Mutating a minibinder against a Streptomyces C40 family peptidase

The target is a C40 family peptidase from Streptomyces: MPGEPTDPAADGTFTEAQTQDSRAAYAGKAGQALGFARAQIGRPCVQGASGPGSYDCSGLTLAAWRTAGVVLPRTAREQAGHGTEVPLTALEPGDLVFFHADAGHVGLYAGNGTIVHAPGPGATVREESVFFAGAQAIHSARRPA

The starting minibinder is: LNLESFYSMSNEVFRFLAKILKGMPIEEAEEIIEELAKNIHKLNPEKRKILEEMKEDLARRMQ

A model of the two together, with the target as the first chain:
């Protein structure tokens, strides 16, 4: 026992435990955000709105992540530069998916190729395919926490 | 699902489609894979490789 350095933080085991804890913490927060967003399905989409009765795209994601204690910037474009960039193949529930060349639309990834989002004025909050506007519409993705 | 946009999209988006297919019911995944295979001439070499991986994954699920 005393013949070897005993700094567990330098051991691969400690690194794996930290990775596991970070993933579990994110999953818990993401579950809260996604649960909130799904509870808003059917609410009207109104530009400038961030709840509780109506939402625009980034207002929904902002309100959803606020329930998990994460503060997002107000606009979709600002959210597109917030947090950690995620390759599409690594998307997890709770991640933000941005659409169009200007990153002007955002949805909350629900898993299995779907998002929850406020599509635009005259629509309601809904869950639908991440490809709803065509595969070419996907701009980027971010992990906010 | 309109597949025309997938033929011209980035390889990353095509791999994202492949990941989604893994969680899709076998019958739906099979239909999409068959349509992509019919249009293999529209796929670059990397997408053709991804298509082969989709076929292999589907074959394993069908056993």
């Amino acid at each position: 026992m005393p013949g070897e350095p005993t700094d567990p933080a330098a051991d691969g085991t400690f690194t794996e435990a930290q990775t596991q804890d970070s993933r579990a913490a994110y999953a818990g927060k993401a579950g809260q955000a996604l649960g909130f967003a799904r509870a808003q399905i059917g609410r009207p989409c109104v530009q400038g709105a961030s709840g509780p009765g109506s939402y625009d795209c980034s207002g929904l994601t902002l309100a959803a992540w606020r329930t998990a204690g994460v503060v997002l910037p107000r606009t979709a474009r600002e959210q597109a530069g917030h947090g950690t960039e995620v390759p599409l193949t690594a998307l997890e529930p709770g991640d933000l998916v941005f659409f169009h060349a200007d990153a002007g639309h955002v949805g909350l990834y629900a898993g299995n190729g779907t998002i929850v989002h406020a599509p635009g004025p005259g629509a309601t909050v809904r869950e639908e395919s991440v490809f709803f506007a065509g595969a070419q519409a996907i701009h980027s993705a971010r992990r906010p926490a | 699902l309109n597949l025309e946009s997938f033929y011209s999209m980035s390889n990353e988006v095509f791999r994202f489609l492949a990941k989604i297919l893994k969680g899709m019911p076998i019958e739906e995944a099979e239909e999409i894979i068959e349509e992509l295979a019919k249009n293999i001439h529209k796929l670059n070499p990397e997408k053709r490789k991804i298509l082969e991986e989709m076929k292999e994954d589907l074959a394993r699920r069908m056993q």

Every structure and outcome here is a computed prediction, with no experimental confirmation.

Consider E12L, in the binder's second helix: does predicted binding drop relative to the starting design?

Result: Yes, it drops. E12 rests against target L88 and hydrogen bonds to its backbone, whereas leucine touches only target T89, and binder F16 loses target I138. A leucine side chain cannot form that hydrogen bond, which may explain the loss. The starting sequence remains the working design, the best so far and the basis for the next candidate.

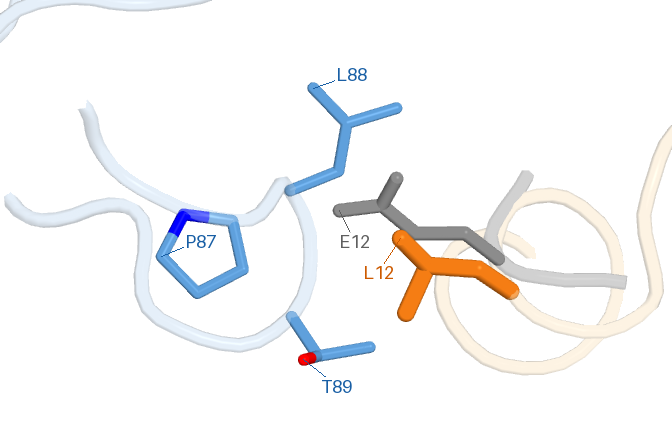
E12L beside target P87, L88 and T89, with the old side chain in gray, the new one in orange and target residues in blue. Only one of the repeated predictions is pictured each time, with dashes for its possible hydrogen bonds; the discussion ignores those that don't recur across predictions.

Is a candidate with F6L in the first helix and F16L in the second predicted to outperform the working design?

Result: No, it underperforms. F6 lies against target F131 and A135, while L6 finds no lasting partner. F16 spans a hydrophobic patch of target L88, L91, Y109, V130, F131 and I138, of which the smaller leucine keeps L88, L91 and F131. Binder L17 gains contact with target F131. The effects of the two mutations cannot be separated here.

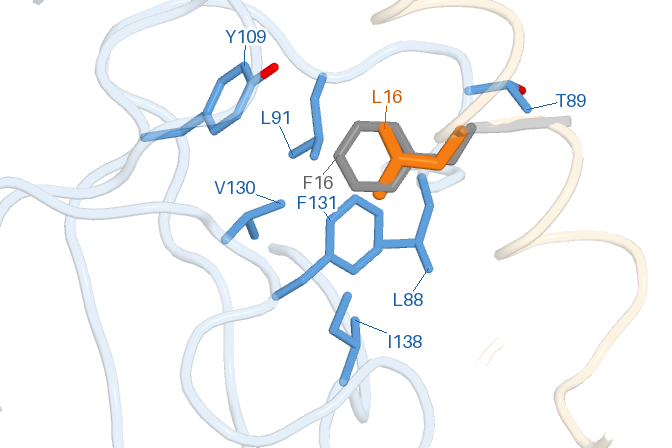
F16L among target L88, L91, Y109, V130, F131 and I138.

What is the net effect on binding of making V13T and F16L together in the second helix?

Result: A predicted net loss. V13 only grazes target L88, F131 and A135, and threonine does much the same, also brushing I138. L16 again covers less of the patch as binder L17 meets target F131, and binder M9 loses target Q136. A hydroxyl may be unwelcome in these nonpolar surroundings, but V13T is not tested alone.

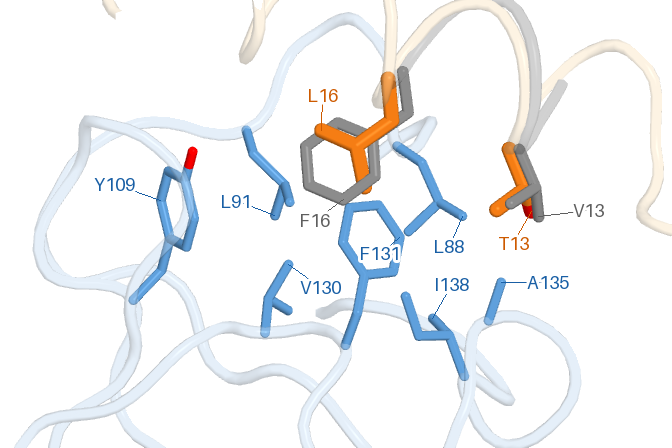
V13T and F16L near target L88, L91, F131, A135 and I138.

Is predicted binding preserved when the first helix carries S5E and F6T?

Result: Yes, essentially, and the working design stays as it is. Position 5 trades a hydrogen bond to the backbone of target A135 for contact with target G134. T6 makes no consistent contact, and binder M9 loses target Q136. The contacts do not explain why these losses cost so little.

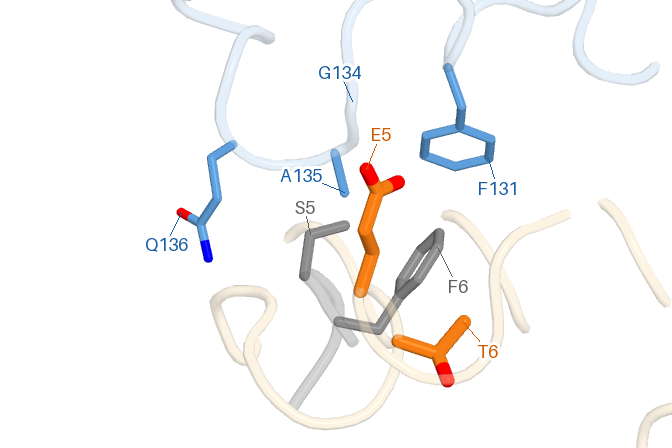
S5E and F6T beside target F131, G134, A135 and Q136.

Were the binder to carry M9A, in the loop between its first two helices, how would it fare?

Result: It is predicted to bind far better, and it becomes the working design. Methionine touches target A135 and Q136. Alanine keeps only A135, but binder S5 now settles against target G134 and A135. Removing the long side chain plausibly lets this part of the binder sit more snugly, so a residue can give up contact while the interface improves.

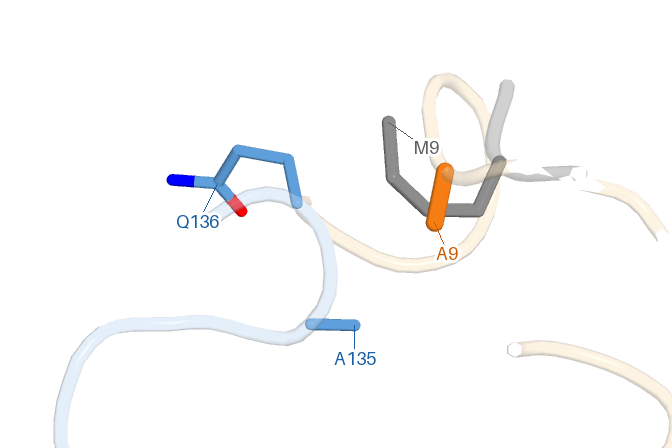
M9A next to target A135 and Q136.

Judge the candidate with A9T in the loop and I20Y in the second helix: does predicted binding drop?

Result: Yes, it drops sharply. T9 touches target A135 and Q136, as methionine does, and Y20 keeps isoleucine's partners, target G113 and F131. Binder S5 no longer nestles against target A135, and binder F16 loses target Y109. Renewed bulk at position 9 may undo the close fit, though the tyrosine could also be responsible.

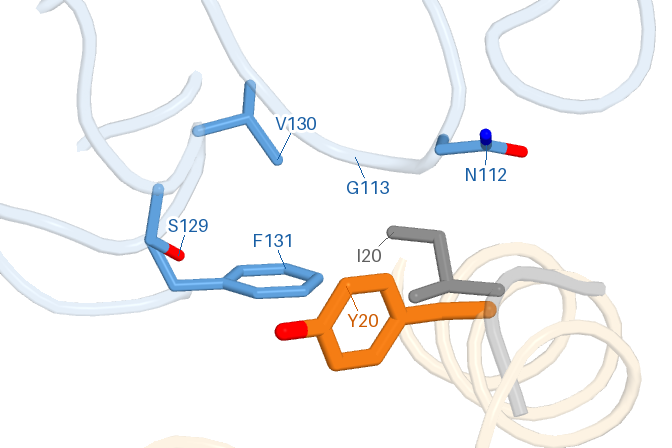
I20Y near target N112, G113, S129, V130 and F131.

Is it correct to say that V13R, in the second helix, outperforms the working design?

Result: No, its predicted binding is far weaker. In the working design, valine rests on target A135. Arginine adds contact with target L88 and hydrogen bonds to the backbones of target A135 and I138, but binder A9 loses A135. The long, charged side chain may wedge the neighbouring loop away, at a cost the new bonds do not repay.

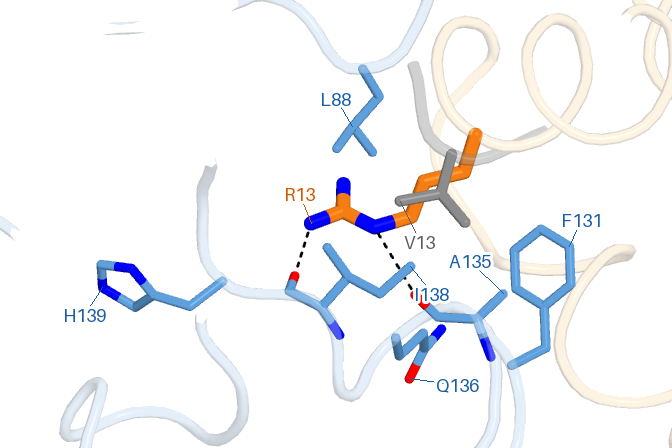
V13R among target L88, F131, A135, Q136 and I138.

What net effect does R15N, in the second helix, have on predicted binding?

Result: No appreciable effect, so R15 stays. Arginine lies against target T89, and the shorter asparagine only brushes it. Neither that contact nor the positive charge appears to contribute much.

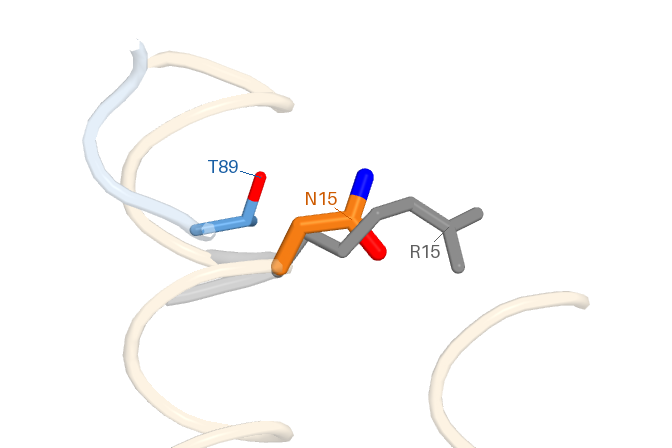
R15N beside target T89.

Is binding preserved with the loop mutation A9K?

Result: No, it is predicted to be greatly reduced. Lysine touches target Q136 instead of A135, and the losses spread: binder S5 loses target G134, binder V13 loses target A135, and binder F16 loses target I138. Taken with methionine and threonine, this suggests that position 9 needs a very small side chain for its neighbours to seat well.

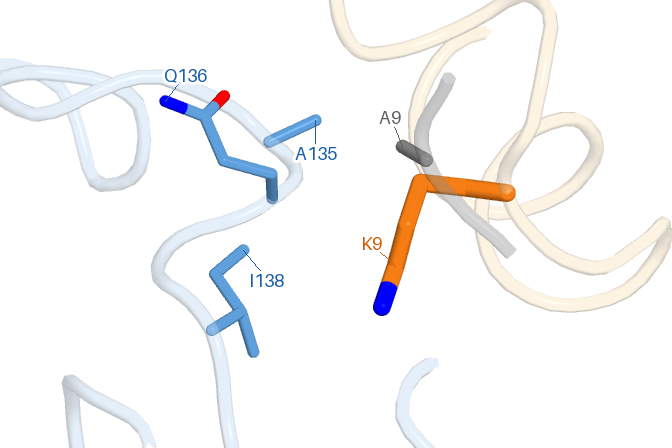
A9K near target A135, Q136 and I138.

How would the binder fare with F6I in the first helix and L17M in the second?

Result: Worse than the working design, by prediction. I6 keeps target A135 but loses target F131, while M17 makes fuller contact with F131 than leucine does. Binder V13 also gains target L88 and I138. These additions may not make up for losing the contact between two aromatic rings, although neither mutation is isolated, and the earlier candidate containing F6T holds steady without that contact.

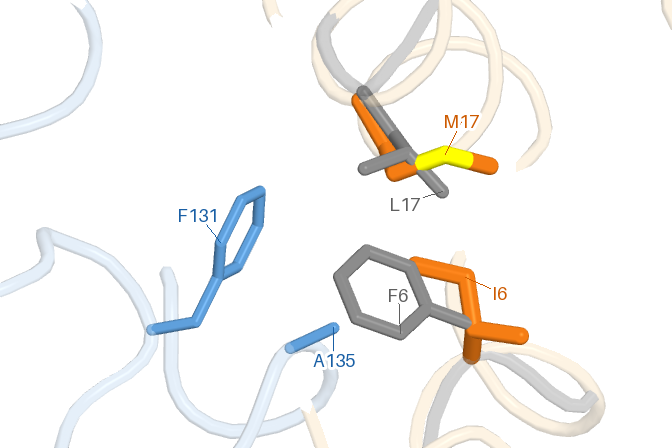
F6I and L17M beside target F131 and A135.

Take F16Y, in the second helix: does predicted binding drop?

Result: Yes, it drops. Tyrosine keeps target L88, L91, V130 and F131 and hydrogen bonds to target Y109, but no longer packs against Y109 or I138. Binder V13 picks up target I138, while binder I20 loses target G113. Burying a hydroxyl means stripping away its water, and in this hydrophobic patch the new bond may not cover that cost.

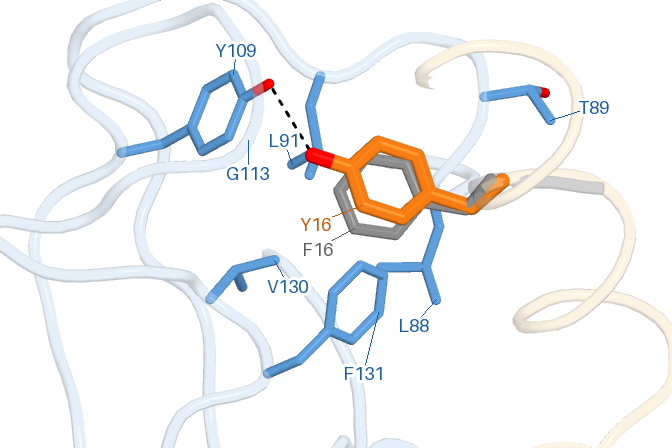
F16Y among target L88, L91, Y109, G113, V130 and F131.

Is S5W, in the first helix, predicted to outperform the working design?

Result: No, it underperforms. Tryptophan keeps contact with target G134 and A135 and reaches Q136, but gives up serine's hydrogen bond to the A135 backbone. A small polar side chain seems better suited to this stretch of the target than a large ring.

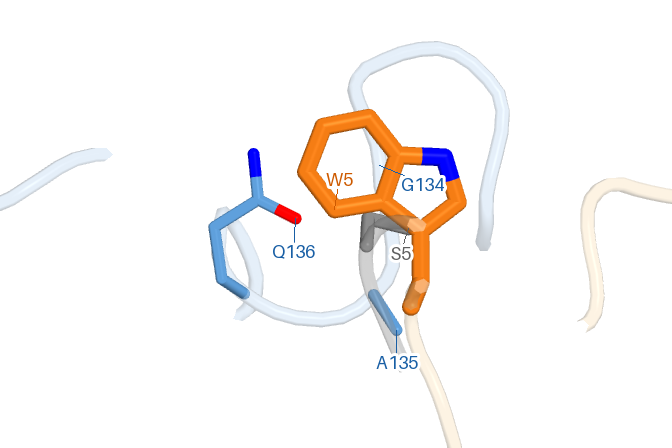
S5W next to target G134, A135 and Q136.

What is the net effect of combining S5Y in the first helix with L17Y in the second?

Result: A large predicted loss of binding. In the working design, S5 hydrogen bonds to the backbone of target A135 and L17 skims target F131. With both tyrosines, the binder cannot be placed reliably on the target, so there are no trustworthy new contacts to explain the loss.

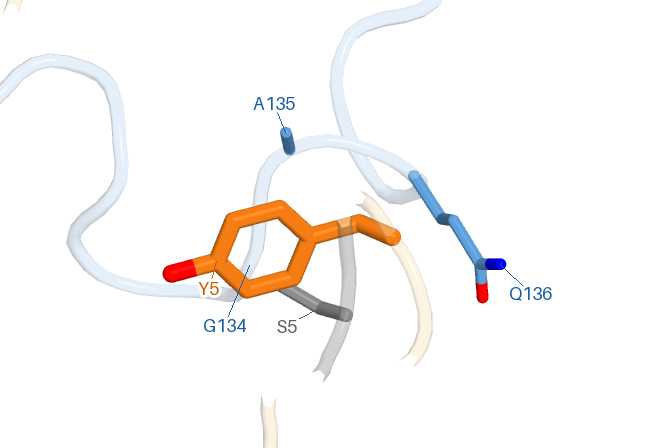
S5Y with target G134, A135 and Q136.

Is predicted binding preserved with S8G in the first helix and F16L in the second?

Result: Preserved and improved, and both mutations join M9A in the working design. S8 has no lasting target contact, and glycine only grazes target Q136. L16 keeps target L88, L91 and F131 while giving up Y109, V130 and I138. Binder K19 stops packing against target T89 but gains a hydrogen bond to the backbone of target L91, which may help. F16L also appears in two losing candidates, with other partners and without M9A, so its effect may depend on context, and neither mutation can take the credit alone.

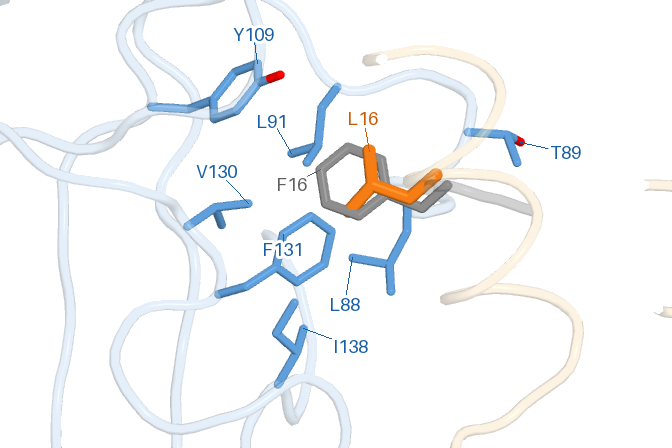
F16L beside target L88, T89, L91, Y109, V130, F131 and I138.

Were the binder to carry L1Y at its N-terminus and V13Y in the second helix, how would it compare with the working design?

Result: It is expected to bind far worse. Y1 touches target F131 just as leucine does. Y13 extends beyond target A135 to L88, Q136 and I138, and hydrogen bonds to the I138 backbone. However, binder S5 and A9 lose their packing against target A135, and binder L17 loses target F131. The resemblance to V13R suggests crowding at position 13, though L1Y may contribute.

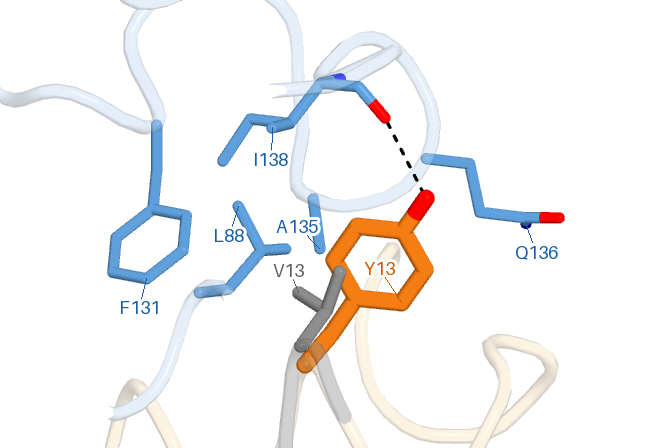
V13Y among target L88, F131, A135, Q136 and I138.

Judge F6V in the first helix together with K19Y in the second: does predicted binding drop?

Result: Yes, steeply. V6 keeps target A135 but loses target F131. K19 hydrogen bonds to the backbones of target T89 and L91, whereas tyrosine makes neither bond and only skims target L91 and Y109. Lysine's flexible chain and amino group suit backbone carbonyls, so their removal is a plausible part of the combined loss.

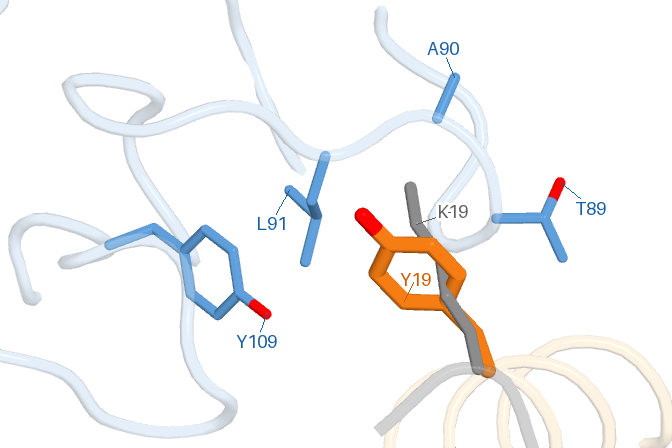
K19Y near target T89, A90, L91 and Y109.

Is it correct to say that I20V, in the second helix, outperforms the working design?

Result: No, predicted binding is on par, and I20 stays. Valine touches the same target residues, G113 and F131, although binder S5 loses its packing against target A135. Either branched hydrophobic side chain appears to serve here.

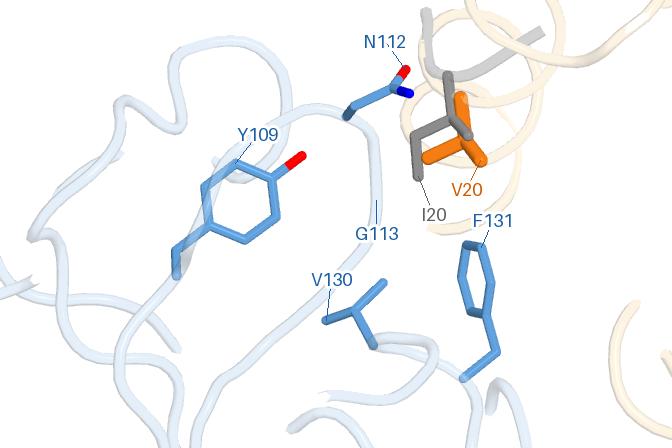
I20V near target Y109, G113, V130 and F131.

What is the net effect on binding of E12Y and L16A, both in the second helix?

Result: A large predicted loss. Y12 retains a hydrogen bond to the backbone of target L88 and spreads onto target P5, T6, D7, P87 and T89. A16 keeps only target L88, losing L91 and F131. Binder S10 and V13 reach target E4 and P5 respectively, while binder A9 and V13 leave target A135, and binder K19 swaps its hydrogen bond to target T89 for simple contact. The binder seems to shift toward the target's N-terminal segment at the expense of its hydrophobic seat, and either mutation could drive that.

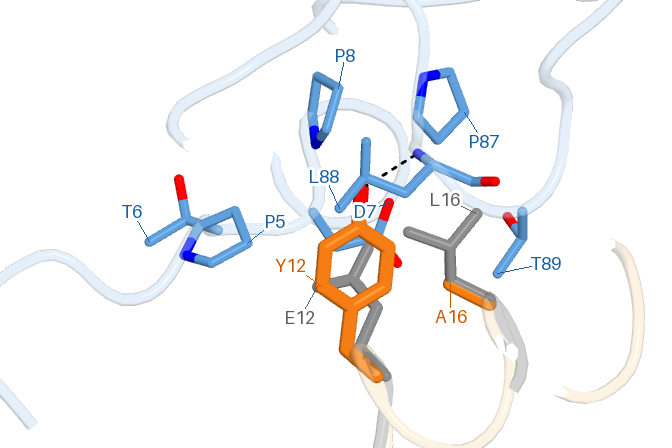
E12Y and L16A, with the old binder laid onto the new pose, near target P5, T6, D7, P87, L88 and T89.

The best design overall carries S8G, M9A and F16L, has a confidently modelled interface, and is predicted to bind far better than the start: LNLESFYGASNEVFRLLAKILKGMPIEEAEEIIEELAKNIHKLNPEKRKILEEMKEDLARRMQ

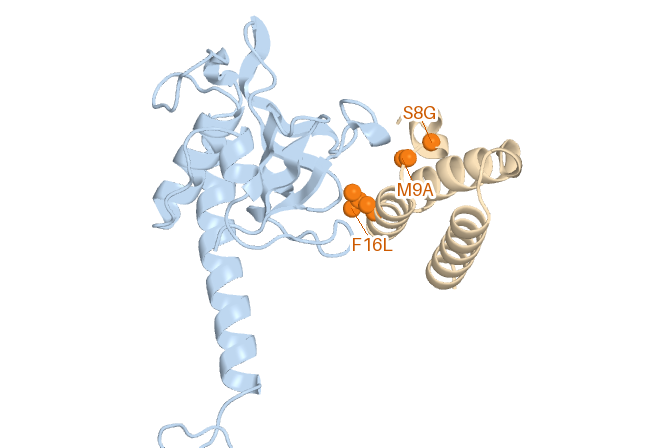
The final complex, with the target in pale blue, the binder in pale orange and the side chains that differ from the start as orange spheres.

The predictions favor a binder that covers target L88, L91 and F131 with hydrophobic side chains. Binder L16 reaches across that patch, while L1, F6, L17 and I20 gather around target F131. Leucine at position 16 is favored in the company of G8 and A9, and valine serves about as well as isoleucine at position 20. Around this core, binder S5 hydrogen bonds to the target backbone at A135, binder E12 at L88, and binder K19 at T89 and L91. Position 15 appears less demanding.

Near target A135, the predictions favor small side chains: alanine at binder position 9 above all, with valine at 13 and serine at 5. They disfavor bulk at these positions, tyrosine at 16 and leucine at 12. Larger residues often add contacts of their own here, yet the modelled binding suffers when their neighbours lose their close fit to the target.